Side-chain requirements of a minibinder against a CdiA tRNA nuclease domain

The starting design is a 63-residue minibinder that lays two helices against its target, a tRNA nuclease CdiA C-terminal domain-containing protein. All structures described here, and all gains, losses and neutral effects, are computational estimates rather than measurements.

Target sequence: MTACARLALLACGSSGLTVAHLPALRAYVRRFAGIRGARLIHGAGDRRRDDPVAAMGADRLWEVACSVEWPDFQVDEVDRFPAHWKTQGPIAGPLRNEVMREAARGYARCGWTVRWVAAHTDTGLGKGTAGMVRMCRAEGWKGRVLILSHDGQVVSEEAVS

Starting design: MSRASPNETEEERRRREERNFYSSNAIVVYDVLVELKAEGADGAKVARVERVYRRAVELAAQA

Predicted starting complex, target first:
């Protein structure tokens, strides 16, 4: 019952993901649905101001995916770390990613398993997502990169190895 | 451009961004809930997702 099944999932990806990508994200987080006490960490990124209903970006979609697939999901228990672009400028993203890393380290110090996942449509991942992935790999945390097509199909999935 | 309150402007922006986050999530969760009901998904899952929806709406209203 209280074995080893506590998970902190650090999730990131493209700000351009849409609801069409939600099924792929749901399928991924469903893999952890048997873990009691899973926690989600994300950057609380926003899609551009074009249409808040049509496009959500990876961070919001990860939260929606977990909310649907994780039996113990609680909206109040998500670790959200928005970047403060107006006050911090171009370094706001890197600073936010560092806060996310420290939060995940906190879970690790308490004995939680830390995993990460990135979802993107571009194999280059863009600077923000690539930086987060590099940071997570440097910590030695296991994770996955999901490359998705424009219409939401999983094109490839790469594990750390 | 007047500086009415240095803390009030930043705090107001933070609250608005938080409200927008919860509102946006609630919209997408509601669309998923509609799809789950249409597919005949398990009633416990539907009820759980509905609870998540209601909590997100509540948090948006409080922000």
């Amino acid at each position: 019952m209280t074995a080893c099944a506590r998970l902190a999932l650090l999730a990131c990806g493209s700000s351009g993901l849409t609801v069409a990508h939600l099924p792929a994200l749901r399928a991924y987080v469903r893999r952890f649905a048997g873990i009691r006490g899973a926690r989600l960490i994300h950057g609380a990124g926003d899609r551009r101001r074009d249409d808040p209903v049509a496009a959500m970006g990876a961070d919001r979609l990860w939260e929606v995916a977990c909310s649907v697939e994780w039996p113990d999901f609680q909206v109040d228990e998500v670790d959200r770390f928005p970047a403060h672009w107006k006050t911090q400028g171009p370094i706001a993203g890197p600073l936010r990613n560092e806060v996310m890393r420290e939060a995940a380290r906190g879970y690790a110090r308490c004995g939680w398993t830390v995993r990460w996942v990135a979802a993107h449509t571009d194999t280059g991942l863009g600077k923000g997502t690539a930086g987060m992935v590099r940071m997570c790999r440097a910590e030695g945390w296991k994770g996955r990169v999901l490359i998705l097509s424009h219409d939401g199909q999983v094109v490839s999935e790469e594990a750390v190895s | 451009m007047s500086r009415a309150s240095p803390n009030e402007t930043e705090e107001e922006r933070r609250r608005r961004e938080e409200r927008n986050f919860y509102s946006s999530n609630a919209i997408v969760v509601y669309d998923v809930l509609v799809e789950l009901k249409a597919e005949g998904a398990d009633g416990a899952k539907v009820a759980r997702v509905e609870r998540v929806y209601r909590r997100a709406v509540e948090l948006a209203a409080q922000a």

On the binder's first helix, Phe21 sits among target His42, Ala44, Arg60, Glu63 and Arg80, while binder Val28, Val29 and Val32 cover a nonpolar patch formed by target Val19, Met56, Val64 and Val68. The second helix follows the target from Ser67 to Asp76. Each step makes one or more replacements in the best design so far.

Introducing R48L+R55N gives a large decline in predicted binding. Binder Arg48 originally hydrogen-bonds to the backbone of target Ser67, Val68 and Trp70 and rests against Pro71, while binder Arg55 forms a salt bridge with target Asp76. The variant cannot be placed reliably, and the effects of the two replacements cannot be separated here.

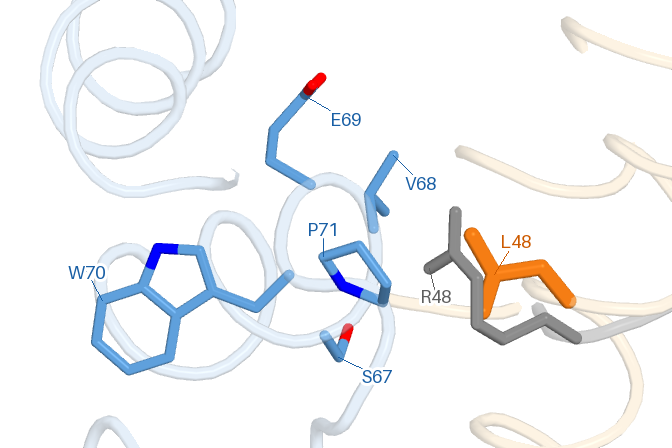
R48L overlaid on the earlier pose near target Ser67 to Pro71, with the old side chain gray, the new one orange and target residues blue. Dashes in these pictures mark polar contacts in a single prediction; the description keeps to bonds found in a majority of the models.

For R48F, the result is much weaker predicted binding. Again no dependable pose emerges. Phenylalanine offers bulk but no side-chain hydrogen-bond donors, which suggests that arginine's bonds to the target backbone anchor the complex.

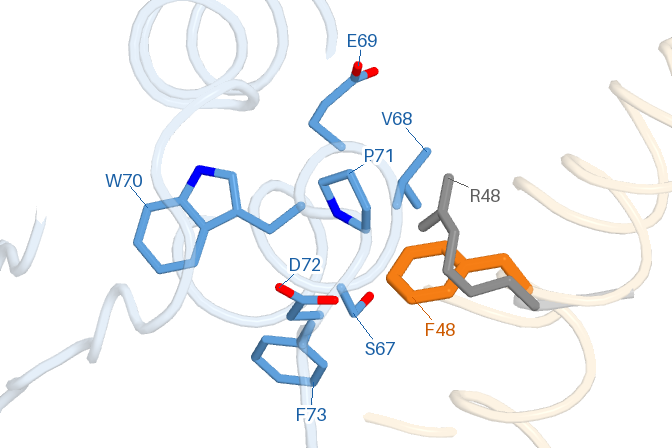
R48F overlaid on the earlier pose, beside target Ser67 to Phe73.

F21S in the binder is predicted to weaken binding. Serine keeps none of the ring's contacts, and binder Ile27 also loses touch with target Val53. The small polar side chain presumably leaves the site unfilled.

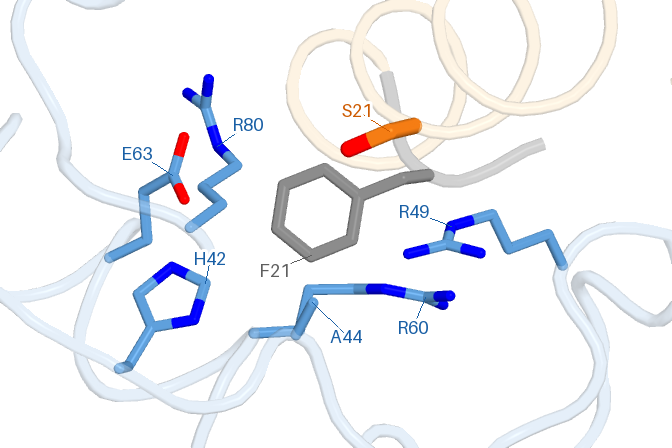
F21S with target His42, Ala44, Arg60, Glu63 and Arg80.

Should the binder carry R48I, its affinity is expected to fall sharply. The binding mode becomes uncertain. Isoleucine, like leucine and phenylalanine, cannot satisfy the target's backbone carbonyls, so nonpolar bulk appears to be no substitute for arginine.

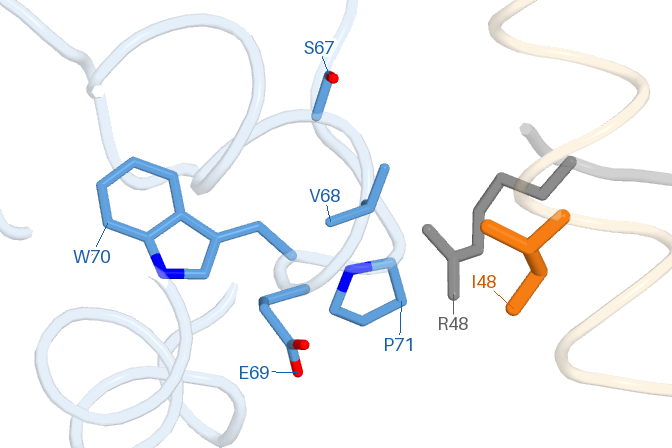
R48I with target Ser67, Val68, Trp70 and Pro71.

V52M registers as a predicted loss of affinity. Methionine touches target Ser67 and Phe73 just as valine does, so the contacts do not explain the decline.

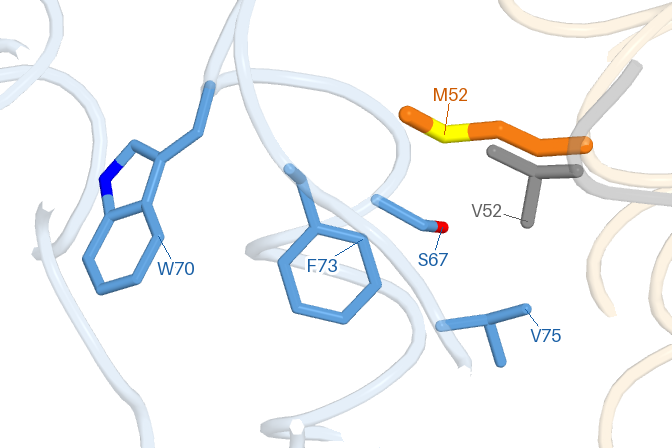
V52M with target Ser67, Trp70, Phe73 and Val75.

Introducing E17K+N25Y improves predicted binding, and the pair is carried forward. Binder Glu17 has no stable partner, whereas lysine forms a salt bridge with target Asp46. Binder Asn25 touches only target Val64, whereas tyrosine also reaches Glu63 and Val75, and binder Val52 now meets target Val75 too. Either the charge pairing or the broader packing could account for the gain.

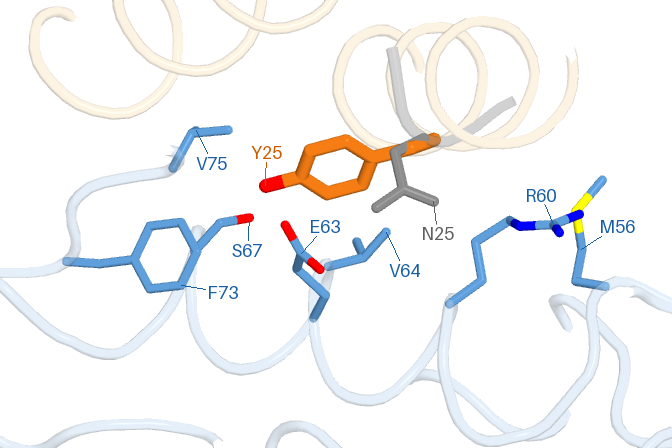
N25Y with target Glu63, Val64, Ser67 and Val75.

For K45R, the outcome is a drop in computed binding. Binder Lys45 pairs with target Glu69 and touches Val68, but lies near the positive Arg26. Arginine keeps the salt bridge, loses the packing and approaches both target Arg26 and Arg30, plausibly adding repulsion.

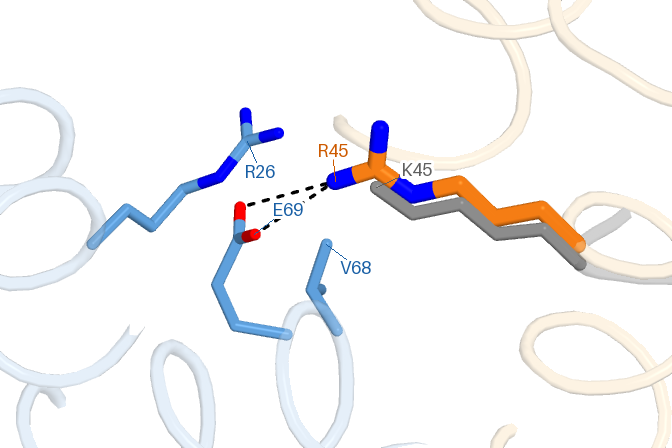
K45R with target Arg26, Val68 and Glu69.

K17I+V52I in the binder weakens modelled binding. Binder Ile17 only grazes target Asp46 and cannot form the salt bridge. Binder Ile52, although larger than valine, retains target Ser67 while losing Phe73 and Val75. Either loss could be responsible.

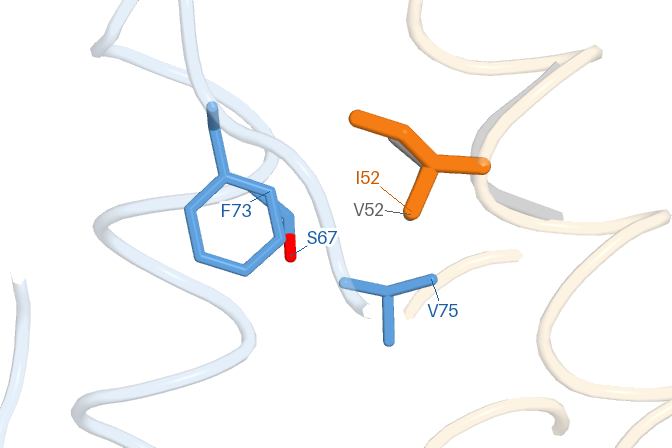
V52I with target Ser67, Phe73 and Val75.

Should the binder carry L59K, its affinity is predicted to rise, and this replacement is kept. Like leucine, lysine lies against target Val75, but it adds a salt bridge to Asp76, already a partner of binder Arg55. A hydrocarbon stem with a charged tip seems well suited to these neighbouring nonpolar and acidic residues, even though binder Tyr25 loses its contact with target Val75.

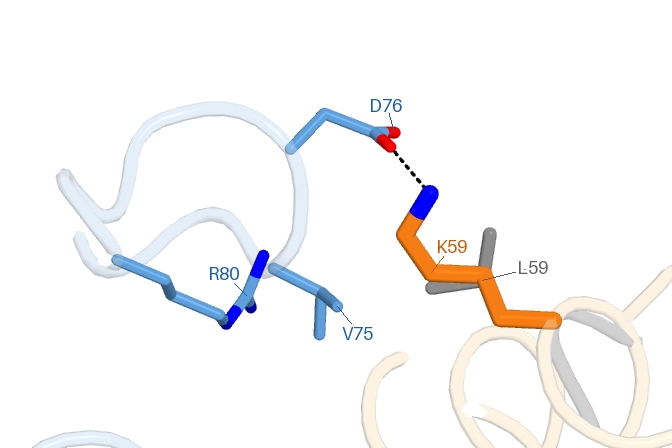
L59K with target Val75, Asp76 and Arg80.

Y22F registers as a predicted gain in affinity and joins the best design so far. The ring still rests against target Arg80, but the hydrogen bond to it disappears with the hydroxyl. The contacts alone do not explain the gain; perhaps that bond does not repay the cost of stripping water from the hydroxyl.

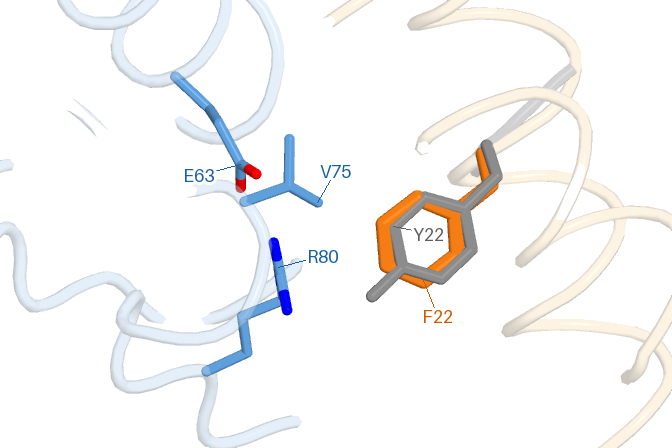
Y22F with target Glu63, Val75 and Arg80.

Introducing F21M produces a steep decline in computed binding. Methionine reaches target Arg60 and Arg80 but gives up His42, Ala44 and Glu63, and binder Tyr25 shifts its hydrogen bond from target Glu63 to Ser67. Hydrophobicity without a flat ring appears insufficient here.

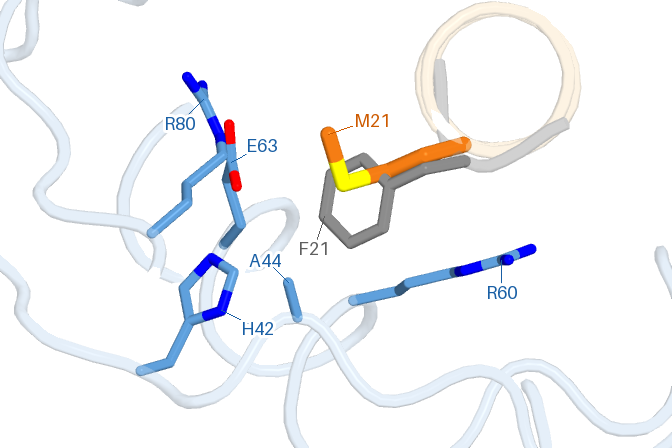
F21M with target His42, Ala44, Arg60, Glu63 and Arg80.

For F21Q+V28Y, the prediction is poorer binding. Binder Gln21 leaves the ring's site for target Asp46, while binder Tyr28 keeps target Val19 and Met56 but trades Val64 for Ala54. The binder shifts, and its Lys17 loses the salt bridge. The missing ring, the added bulk or both may drive the movement.

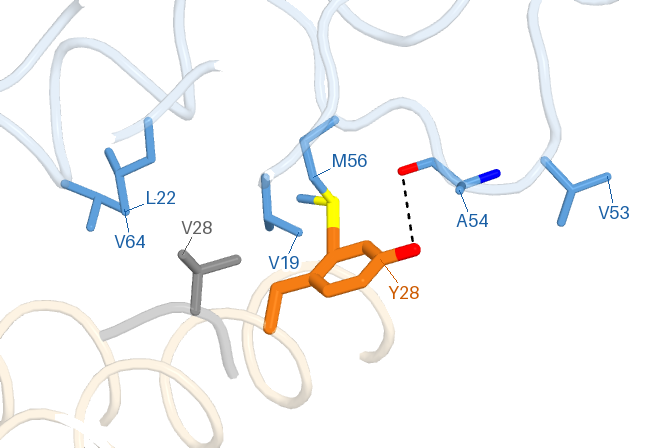
V28Y with target Val19, Ala54, Met56 and Val64.

V49P in the binder is expected to weaken binding greatly. Valine only brushes target Ser67 and Val68, and proline makes no lasting contact. So small a loss of contact points to a structural cause: proline lacks a backbone amide hydrogen and probably distorts the helix beside binder Arg48.

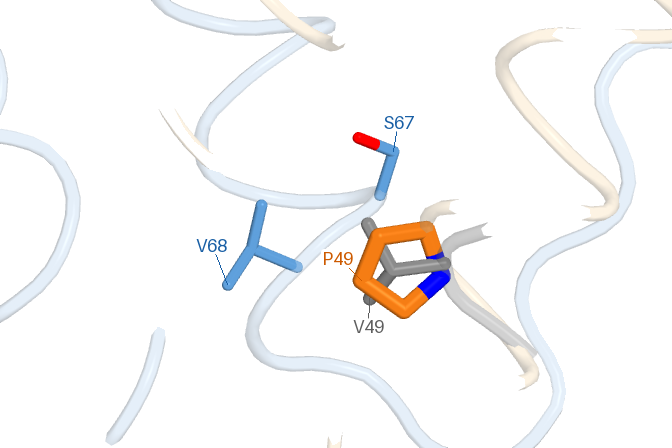
V49P with target Ser67 and Val68.

Should the binder carry V49L, its predicted affinity holds roughly steady, and valine stays. Leucine sits more fully against target Ser67 and Val68 without evident benefit, suggesting that an intact helix matters more here than extra contact.

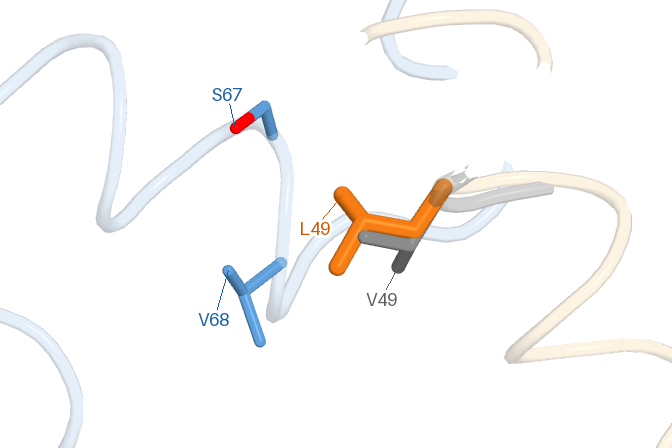
V49L with target Ser67 and Val68.

K45W registers as about neutral for predicted affinity and is not adopted. By this stage binder Lys45 touches target Val68 and lies near Arg26, with no salt bridge to Glu69. Tryptophan removes the like charge, keeps the packing and hydrogen-bonds to the backbone of target Val68. The contacts do not reveal why this brings no gain.

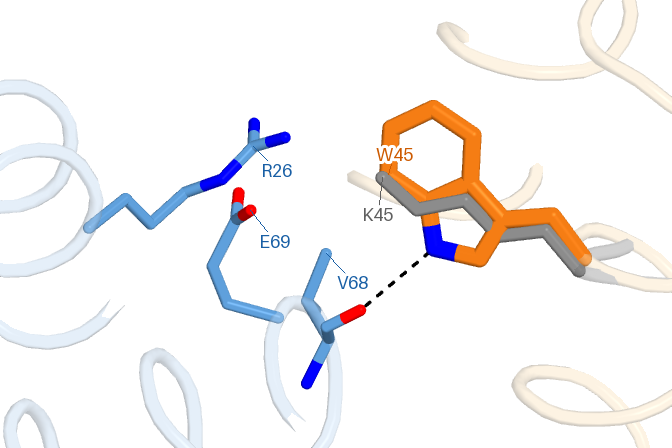
K45W with target Arg26, Val68 and Glu69.

Introducing F21Y gives essentially no shift in modelled binding, so phenylalanine remains. Tyrosine preserves the packing and adds hydrogen bonds to target His42 and Glu63, while binder Tyr25 loses its own bond to that glutamate. The polar changes may cancel, leaving the ring as the feature that matters.

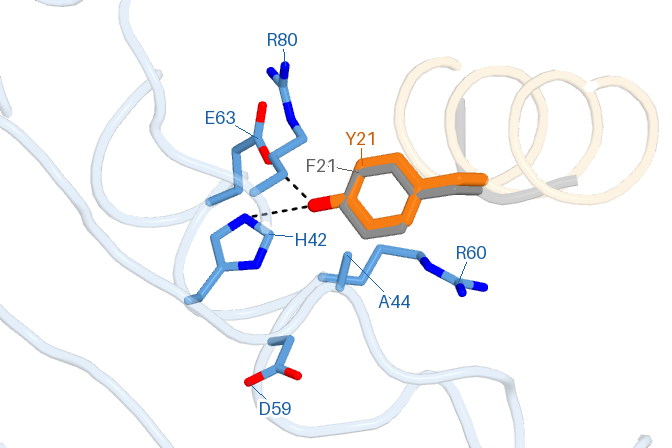
F21Y with target His42, Ala44, Arg60 and Glu63.

For F22W+R48Y, binding is expected to be far weaker. Beforehand, binder Phe22 lies against target Arg80 and binder Arg48 bonds to the backbone of target Val68 and Trp70; afterwards no pose can be trusted. Losing the arginine has this effect by itself in earlier steps, so little can be concluded about the tryptophan.

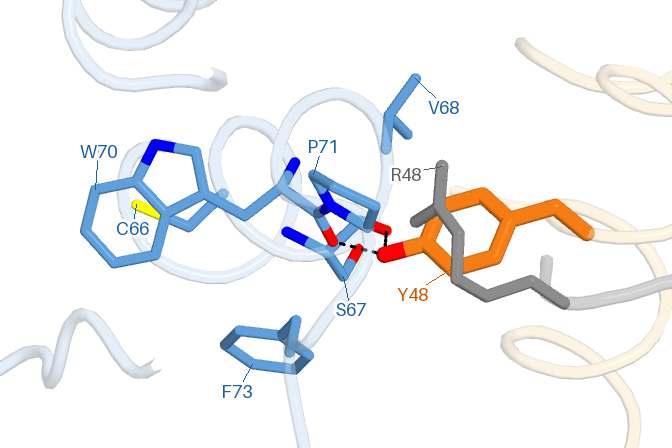
R48Y with target Ser67, Val68, Trp70 and Pro71.

F21A+R55L in the binder greatly weakens predicted binding. Alanine makes no stable contact, and leucine keeps target Val75 but cannot pair with Asp76. The binder moves, separating its Glu10, Arg13 and Lys17 from target Thr87, Lys86 and Asp46, respectively. The missing ring probably contributes, although neither replacement is isolated.

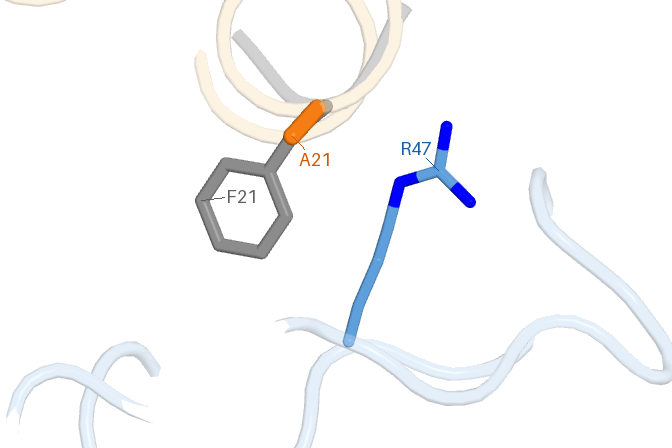
F21A near target Arg47, with the old binder overlaid on the new pose.

F22Y+Y25N registers as a large predicted loss of affinity. Both positions revert to their starting residues. Binder Tyr22 touches target Val75 instead of Arg80, and binder Asn25 keeps target Val64 but loses Glu63 and Ser67. Binder Phe21 also slips from target His42 and Ala44, hinting that the three rings position one another.

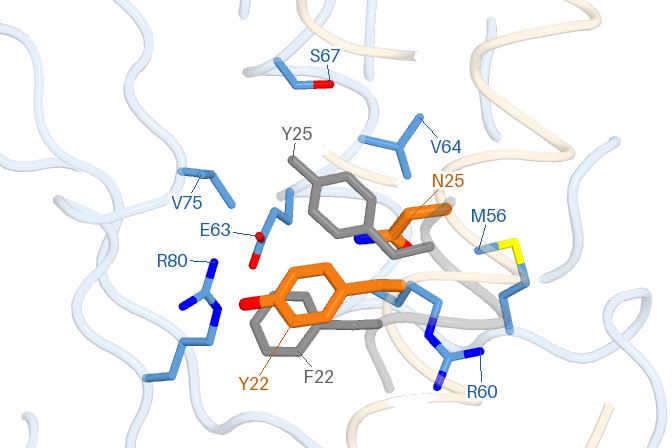
Y25N and F22Y with target Glu63, Val64, Ser67, Val75 and Arg80.

The best design overall carries E17K+Y22F+N25Y+L59K. It is predicted to bind far better than the starting design, and its interface is modelled with confidence.

Final design: MSRASPNETEEERRRRKERNFFSSYAIVVYDVLVELKAEGADGAKVARVERVYRRAVEKAAQA

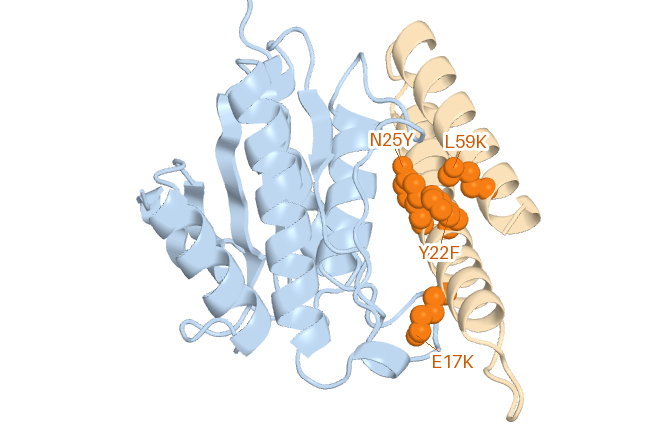
The final complex, with the target pale blue, the binder pale orange and side chains that differ from the start as orange spheres.

Against this target, the predictions favor two binder anchors: arginine at position 48, donating hydrogen bonds to the backbone of target Val68 and Trp70, and phenylalanine or tyrosine at 21, filling the site between target His42, Ala44, Arg60 and Glu63. Around these, they favor phenylalanine at 22 against target Arg80, a compact valine at 52, and lysine at 59 joining binder Arg55 at target Asp76. Binder Lys17 and Tyr25 are favored as a pair, supplying a positive charge for target Asp46 and a ring over target Glu63 and Val64. Binder valines 28, 29 and 32 cover the nonpolar patch, though none is tested alone.

Binder position 45 tolerates tryptophan and position 49 tolerates leucine, with no predicted benefit. The predictions argue against nonpolar or aromatic residues at 48, nonaromatic residues at 21, larger side chains at 52, proline at 49, and arginine at 45, where it approaches the target's own arginines.